Nanobody variants against a Streptomycetaceae ABM domain protein

A histidine on a helix, flanked by glutamates and arginines, marked the site addressed by this nanobody series. The target was an ABM domain-containing protein from Streptomycetaceae. All structures and binding outcomes came from computed models of the complex, with nothing measured.

Target sequence: MFARLSTYQGSPVPSEGDLGAHSEEIVRQVQDAPGFRGVYYLVDRATGEAKSLTLWEDEQSMRDSEELAHRIREETARREGQQVVTVEHFEVGFSHLGP

Starting nanobody: EVQLVESGGGVVQPGGSLRLSCAASGFTSTSGAMYWYRQAAGIERELIASISSGGSAWYVDSVKGRFTISRDNSENTMYLQMNSLRAEDTGLYYCAKYDPIRPPSPYSLGGMELVWGQGTLVTVSS

Modelled complex:
Amino acid sequence: MFARLSTYQGSPVPSEGDLGAHSEEIVRQVQDAPGFRGVYYLVDRATGEAKSLTLWEDEQSMRDSEELAHRIREETARREGQQVVTVEHFEVGFSHLGP
Amino acid sequence: EVQLVESGGGVVQPGGSLRLSCAASGFTSTSGAMYWYRQAAGIERELIASISSGGSAWYVDSVKGRFTISRDNSENTMYLQMNSLRAEDTGLYYCAKYDPIRPPSPYSLGGMELVWGQGTLVTVSS
Repeated sequence: MFARLSTYQGSPVPSEGDLGAHSEEIVRQVQDAPGFRGVYYLVDRATGEAKSLTLWEDEQSMRDSEELAHRIREETARREGQQVVTVEHFEVGFSHLGP
Repeated sequence: EVQLVESGGGVVQPGGSLRLSCAASGFTSTSGAMYWYRQAAGIERELIASISSGGSAWYVDSVKGRFTISRDNSENTMYLQMNSLRAEDTGLYYCAKYDPIRPPSPYSLGGMELVWGQGTLVTVSS
């Protein structure tokens, strides 16, 4: 399993609350991409840094999704008043999500 | 040194056509997607089209059917054919491409940052 990590900086993230509506929009845009397995949207409310971690079945499906990911990053950054800083790629060495 | 250079902008009447070019140099690979943006005065840059290394294209709705993106991988160049131009198409047109900040290696899948050209001006006026 493979991952793309996109880092955003800029406007403050809300100090409290659920980011579910934002995450649902990301899922709606990416859910039908071949090989998509999941997404985490990570926030540091103190600094305003945010990261999107998308999970992919294999390296090829991760690479093939780059144009879609670029559009989602641009829309996300515009909506949240942020800018994309970096995009990084990983193999997932281990994964476990508890009940 | 990675570089993107746009050309082909100019002044045209409404309904006219222009063909923009983006020449890429200094990149470690000719593969990877390339992007066209436009920026009207007082507005943030807007992504308007993208093309994969294999030639698959995407367009924002406002240009779909009027603009055609293409690329020539042997020349490391991307093109934007703009037909049926409108006053609303006036702006600076930029190309963008990701450049590796850590190239892939046996020990790393790498990372990347978006590189921008300087822009070429398109003016649509009567």

Numbering ran sequentially along each chain, without an antibody scheme. In the starting model, that histidine, target His70, was surrounded by binder Tyr35 in CDR1, Tyr37 and Leu47 in the framework, and Tyr98 and Leu114 in CDR3. Beside the helix, CDR3 made backbone hydrogen bonds to a target strand at Val87 and His89. Each design below introduced binder mutations into the running best, initially the starting nanobody.

Ser50Lys + Tyr98Trp + Met112Lys + Leu114Gln was predicted to diminish binding. Besides adding a charge in CDR2, it removed the tyrosine that hydrogen-bonded to target His70 and Arg73 and made nonpolar CDR3 packing residues polar. The model could not place the variant reliably, and no single mutation could be blamed.

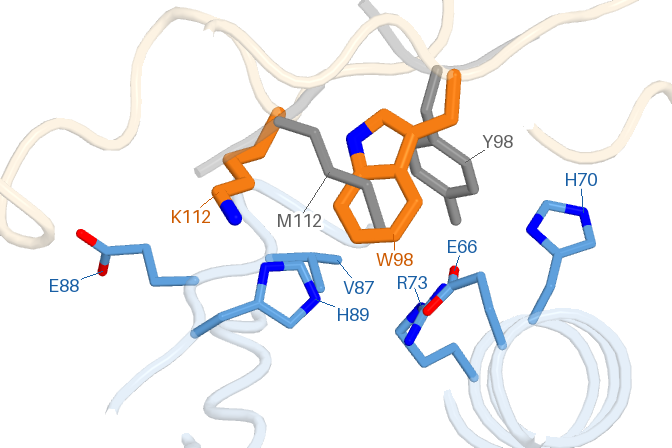
Tyr98Trp + Met112Lys on the earlier pose, with old side chains gray, new ones orange and target residues, including His70 and Val87, blue. The close-ups each come from a single predicted structure, whose polar contacts are dashed; some don't hold up in repeat predictions, and the text doesn't count them.

Ala33Phe + Tyr98Phe + Leu109Phe + Gly111Tyr was expected to leave affinity about the same. The nanobody, however, sat differently. Binder Phe98 lay against target Glu67, Leu68 and Arg71, binder Tyr111 reached target Glu74, and binder position 109 lost its strand contacts. Similar outcomes could thus conceal different interfaces. The start remained the running best.

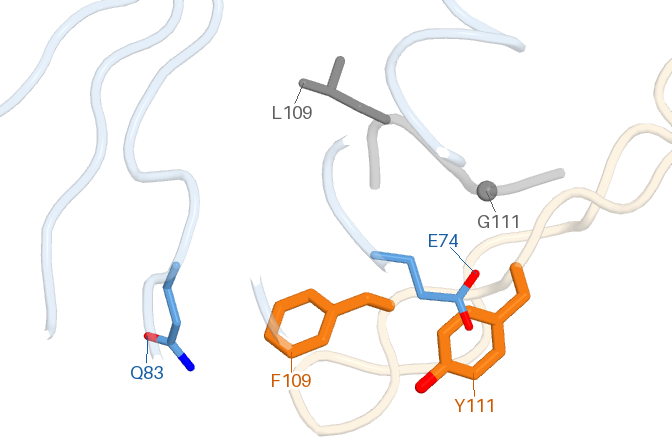
Leu109Phe + Gly111Tyr near target Glu74 and Gln83, with the old binder laid onto the new pose.

Tyr35Leu alone was predicted to diminish binding. The CDR1 tyrosine had rested against target His70, and with leucine no dependable pose emerged. A flat aromatic ring probably suited the histidine better than a shorter, branched side chain.

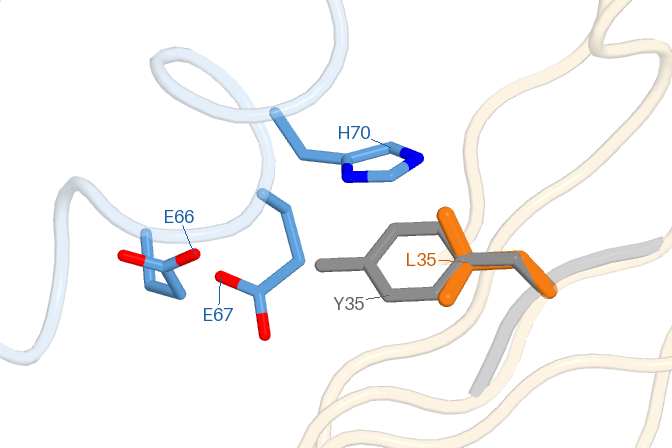
Tyr35Leu on the earlier pose, beside target Glu66, Glu67 and His70.

With Ser56Arg + Trp58Arg + Tyr98Phe + Met112Phe, reduced affinity was expected. CDR2 Trp58 had lain against target Arg71, so arginine there may have brought repulsion, while binder Phe98 lacked the hydroxyl for bonding to target His70 and Arg73. The pose was uncertain, and these explanations could not be separated.

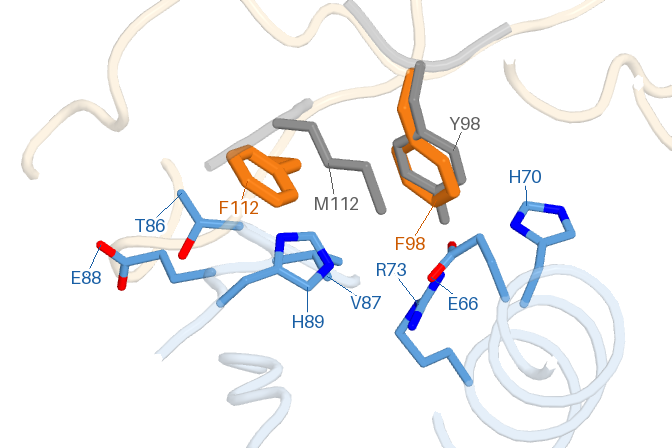
Tyr98Phe + Met112Phe on the earlier pose, near target His70, Arg73, Val87 and His89.

Trp58Glu + Tyr98His + Arg102Asn + Met112Trp was predicted to diminish binding. It removed the arginine that formed a salt bridge with target Glu88 and put a bulky ring where methionine had fitted against target Glu66, Val87 and His89. Any of the mutations might have contributed, since no trustworthy placement was found.

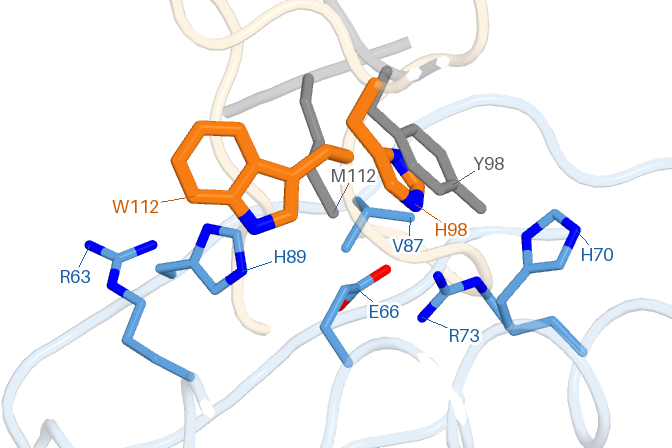
Tyr98His + Met112Trp on the earlier pose, near target Glu66, His70 and His89.

On its own, Tyr98Arg was expected to reduce affinity. The tyrosine had combined packing against target His70 and Val87 with hydrogen bonds to His70 and Arg73. Arginine left the pose unresolved, plausibly because it gave up the ring and brought positive charge near target Arg73.

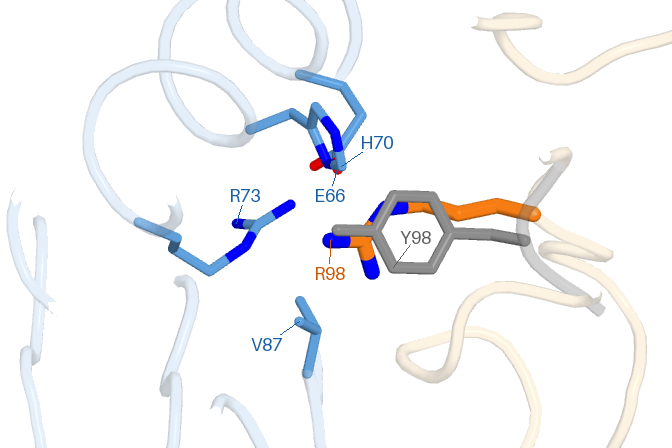
Tyr98Arg on the earlier pose, with target His70, Arg73 and Val87.

Gly110Tyr was predicted to boost binding greatly. This CDR3 glycine had offered only a backbone hydrogen bond to target His89. Tyrosine kept it, added packing and further hydrogen bonding at His89, and both touched and hydrogen-bonded to target Arg63, apparently linking strand and helix. Elsewhere, binder Ser50 gained a hydrogen bond to target Glu67, while target Glu88 exchanged its salt bridge with binder Arg102 for contact with binder Pro104. This design became the running best.

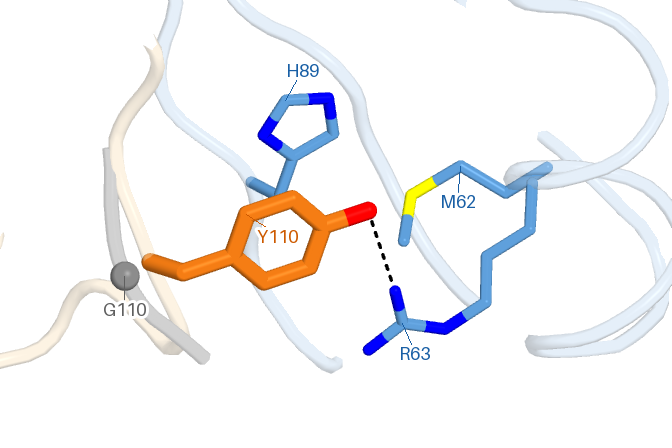
Gly110Tyr with target Met62, Arg63 and His89.

Met112Ile, made on that background, was expected to reduce affinity sharply. The methionine had touched target Glu66, Val87 and His89 while its backbone paired with Val87. Isoleucine is shorter and branches near the backbone, but without a reliable pose the contacts did not explain so large a loss.

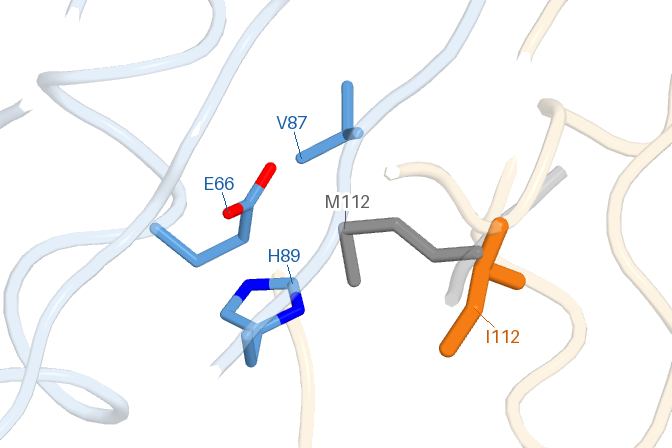
Met112Ile on the earlier pose, among target Glu66, Val87 and His89.

For Tyr35His, the prediction was greatly diminished binding. A smaller, more polar ring replaced the tyrosine against target His70, and the model found no convincing arrangement. Together with the leucine result, this suggested that the position needed tyrosine's size and shape, beyond simply a ring or a nonpolar group.

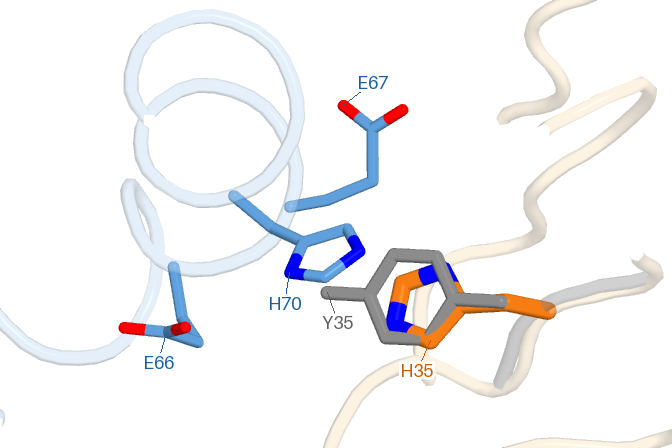
Tyr35His on the earlier pose, beside target Glu66, Glu67 and His70.

Ser29Asp + Pro100Arg was expected to enhance affinity. Neither original residue had made consistent contact. Asp29 in CDR1 now formed a salt bridge with target Arg63, which no longer packed against binder Tyr110. Arg100 in CDR3 placed a like charge near that same arginine. The salt bridge was the more obvious benefit, but neither mutation was tested alone, and both were carried forward.

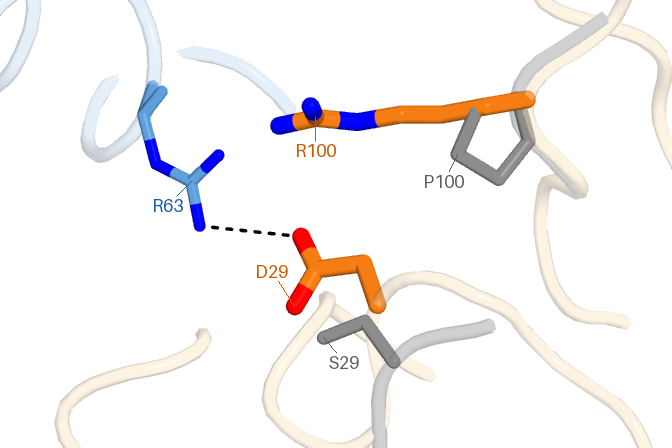
Ser29Asp + Pro100Arg with target Arg63.

Met112Ile, now in the presence of binder Asp29 and Arg100, was predicted to boost binding. Isoleucine retained the backbone bond to target Val87 and the packing against Val87 and His89, giving up contact with target Glu66. These contacts did not explain the reversal, but the same mutation had clearly behaved differently on different backgrounds. Ile112 joined the running best.

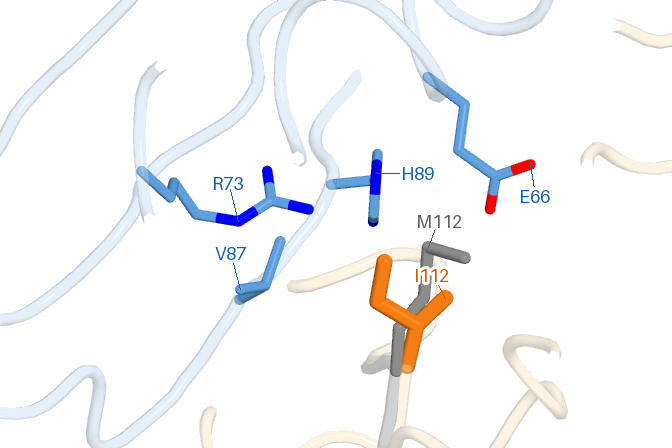
Met112Ile with target Glu66, Arg73, Val87 and His89.

Asp99Ser + Arg102Pro + Gly111Ala + Ile112Glu left predicted binding essentially unchanged. Binder Glu112 kept the backbone bond but lost isoleucine's packing and approached the like charge of target Glu66. Binder Asp29 also lost its salt bridge. In possible compensation, binder Ala111 touched target Glu88, and binder Ala33 gained a backbone hydrogen bond to target Glu66. The mutations were not kept.

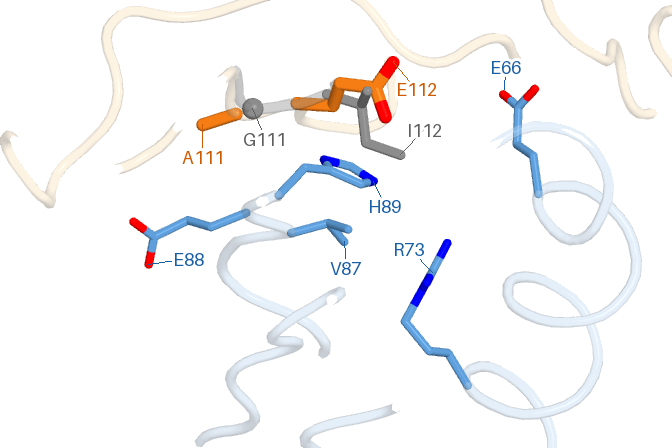
Gly111Ala + Ile112Glu with target Glu66, Val87, Glu88 and His89.

Arg100Asp + Ile112Glu was expected to reduce affinity substantially. Aspartate might have seemed a better neighbor for target Arg63, yet the complex could not be modelled with confidence. Because Glu112 had just been tolerated in other company, the loss may have reflected the combined negative charge near an acidic surface, or a role for Arg100 in shaping the loop.

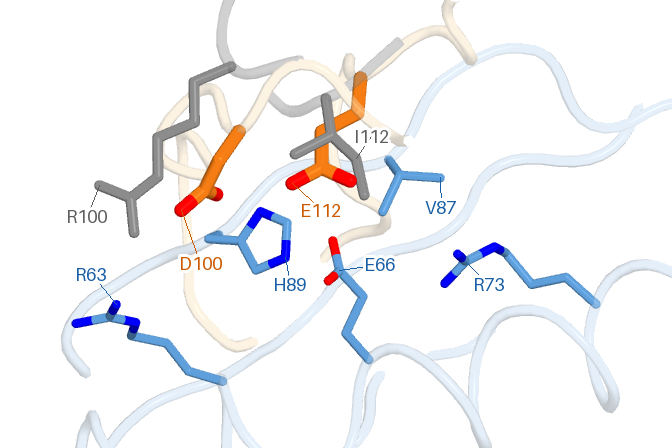
Arg100Asp + Ile112Glu on the earlier pose, near target Arg63, Glu66 and Val87.

Ile112Val made no appreciable difference to expected affinity. Valine preserved the backbone bond to target Val87 and the packing against Val87 and His89, suggesting that isoleucine's extra carbon added little. The running best retained isoleucine.

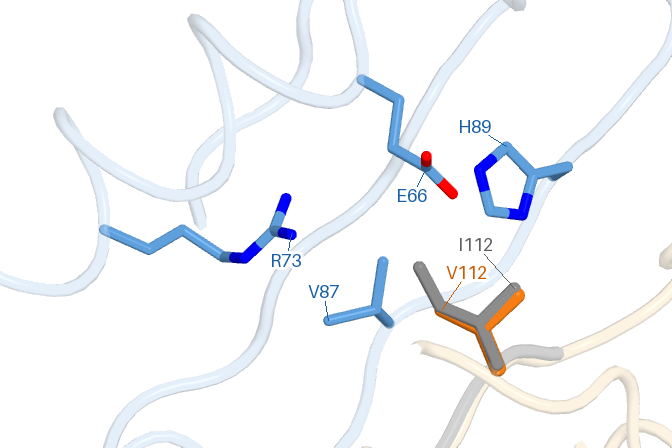
Ile112Val with target Glu66, Val87 and His89.

Pro104Arg + Ser108Gly + Leu109Ile + Gly111Ala, all in CDR3, was predicted to boost binding. At target Glu88, binder Arg104 replaced proline's packing with a backbone hydrogen bond, and binder Ala111 added contact. Binder Gly108 gave up serine's hydrogen bond to target His89, while binder Ile109 still touched target Phe2, His89 and Phe90 but no longer Glu91. Binder Tyr107 and Tyr110 gained contacts with target Phe90 and Met62, respectively. The loop may have settled better as a whole, and all four mutations were carried forward.

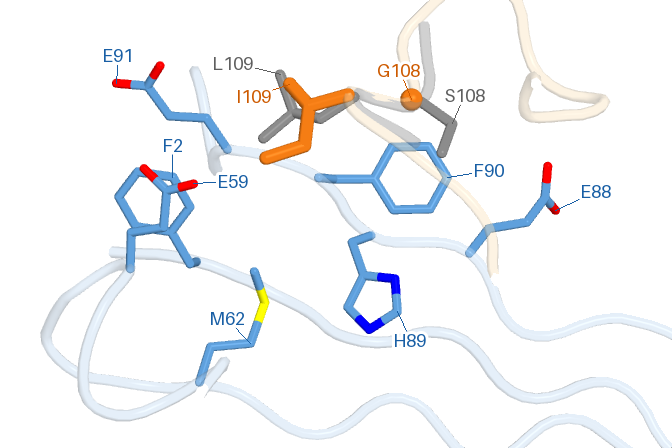
Ser108Gly + Leu109Ile with target Phe2, His89, Phe90 and Glu91.

Arg100Pro + Gly108Ser + Ile109Leu + Ile112Asp was expected to reduce affinity greatly. Binder Ser108 and Leu109 recovered earlier contacts, but Tyr107 lost target Phe90, and Pro100 made no lasting contact. Binder Asp112 kept only its backbone bond. Replacing nonpolar packing with a short, charged side chain was a plausible cost, though this design did not isolate it.

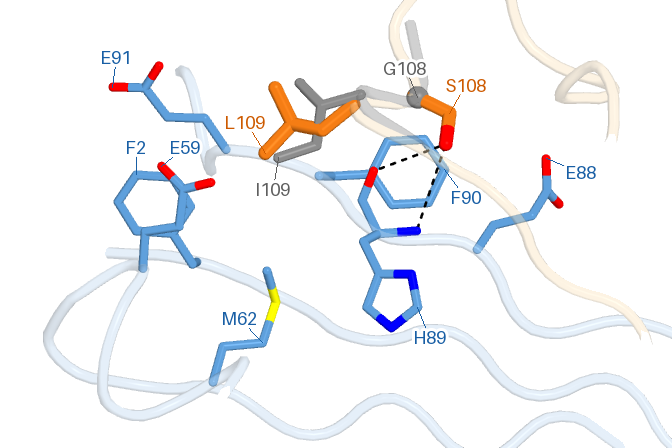
Gly108Ser + Ile109Leu with target Phe2, His89, Phe90 and Glu91.

Diminished binding was predicted for Tyr35Gln. Glutamine still reached target His70 but lacked the contact that tyrosine by then made with target Glu67. New contacts from binder Ala33 and Ile112 to target Glu66 evidently did not compensate. Tyrosine's broad ring again seemed the better cover for this helix.

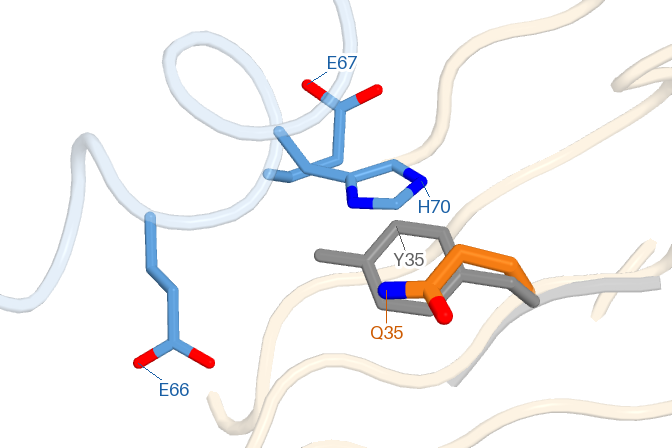
Tyr35Gln with target Glu66, Glu67 and His70.

Ser105Phe + Tyr110Pro was predicted to diminish binding severely. The serine had contacted target Glu88 and Phe90, and the tyrosine had leaned on target Met62 and paired with the backbone of target His89. No credible pose remained. Proline lacks both an aromatic ring and a backbone amide hydrogen, so it may have broken that pairing, although the bulk of Phe105 could also have mattered.

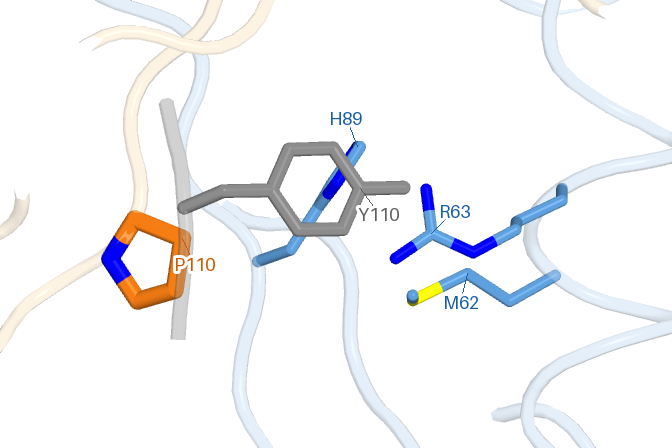
Tyr110Pro with target Met62, Arg63 and His89.

The best design overall carried Ser29Asp + Pro100Arg + Pro104Arg + Ser108Gly + Leu109Ile + Gly110Tyr + Gly111Ala + Met112Ile. Together these were expected to enhance affinity greatly over the start, and the interface was modelled with confidence.

Final nanobody: EVQLVESGGGVVQPGGSLRLSCAASGFTDTSGAMYWYRQAAGIERELIASISSGGSAWYVDSVKGRFTISRDNSENTMYLQMNSLRAEDTGLYYCAKYDRIRPRSPYGIYAIELVWGQGTLVTVSS

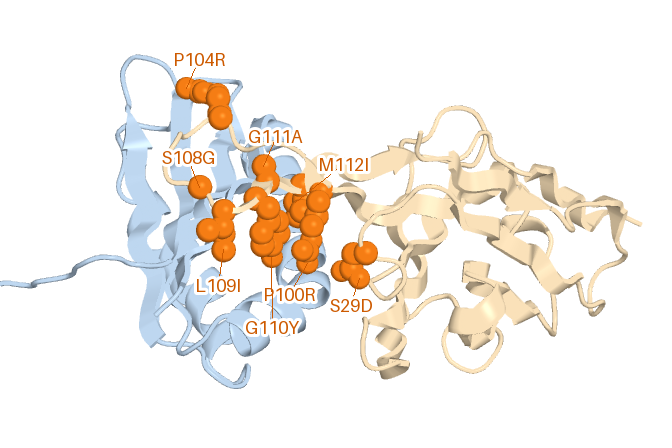
The whole final complex, with the target pale blue, the binder pale orange and side chains that differ from the start as orange spheres.

The predictions favored a binder that engaged helix and strand together. Around target His70, they favored tyrosine at binder position 35, where leucine, histidine and glutamine all fared worse, and at position 98, where it hydrogen-bonded to target His70 and Arg73. Binder Tyr37, Leu47, Ser50, Trp58 and Leu114 also met the helix, though none was tested alone. Binder Asp29 and Arg100 were favored as a pair, but the salt bridge from Asp29 was not among the final contacts.

Along target residues 87 to 90, the predictions favored CDR3 backbone pairing supported by side-chain packing. Binder Tyr110 gave the clearest single gain, Ile109 and Ala111 were favored within a group, and isoleucine or valine suited position 112 once Asp29 and Arg100 were present. The models argued against smaller side chains at binder position 35 and arginine at 98. Less directly, through combined mutations, they also disfavored proline at 110 and charged or aromatic residues at 112.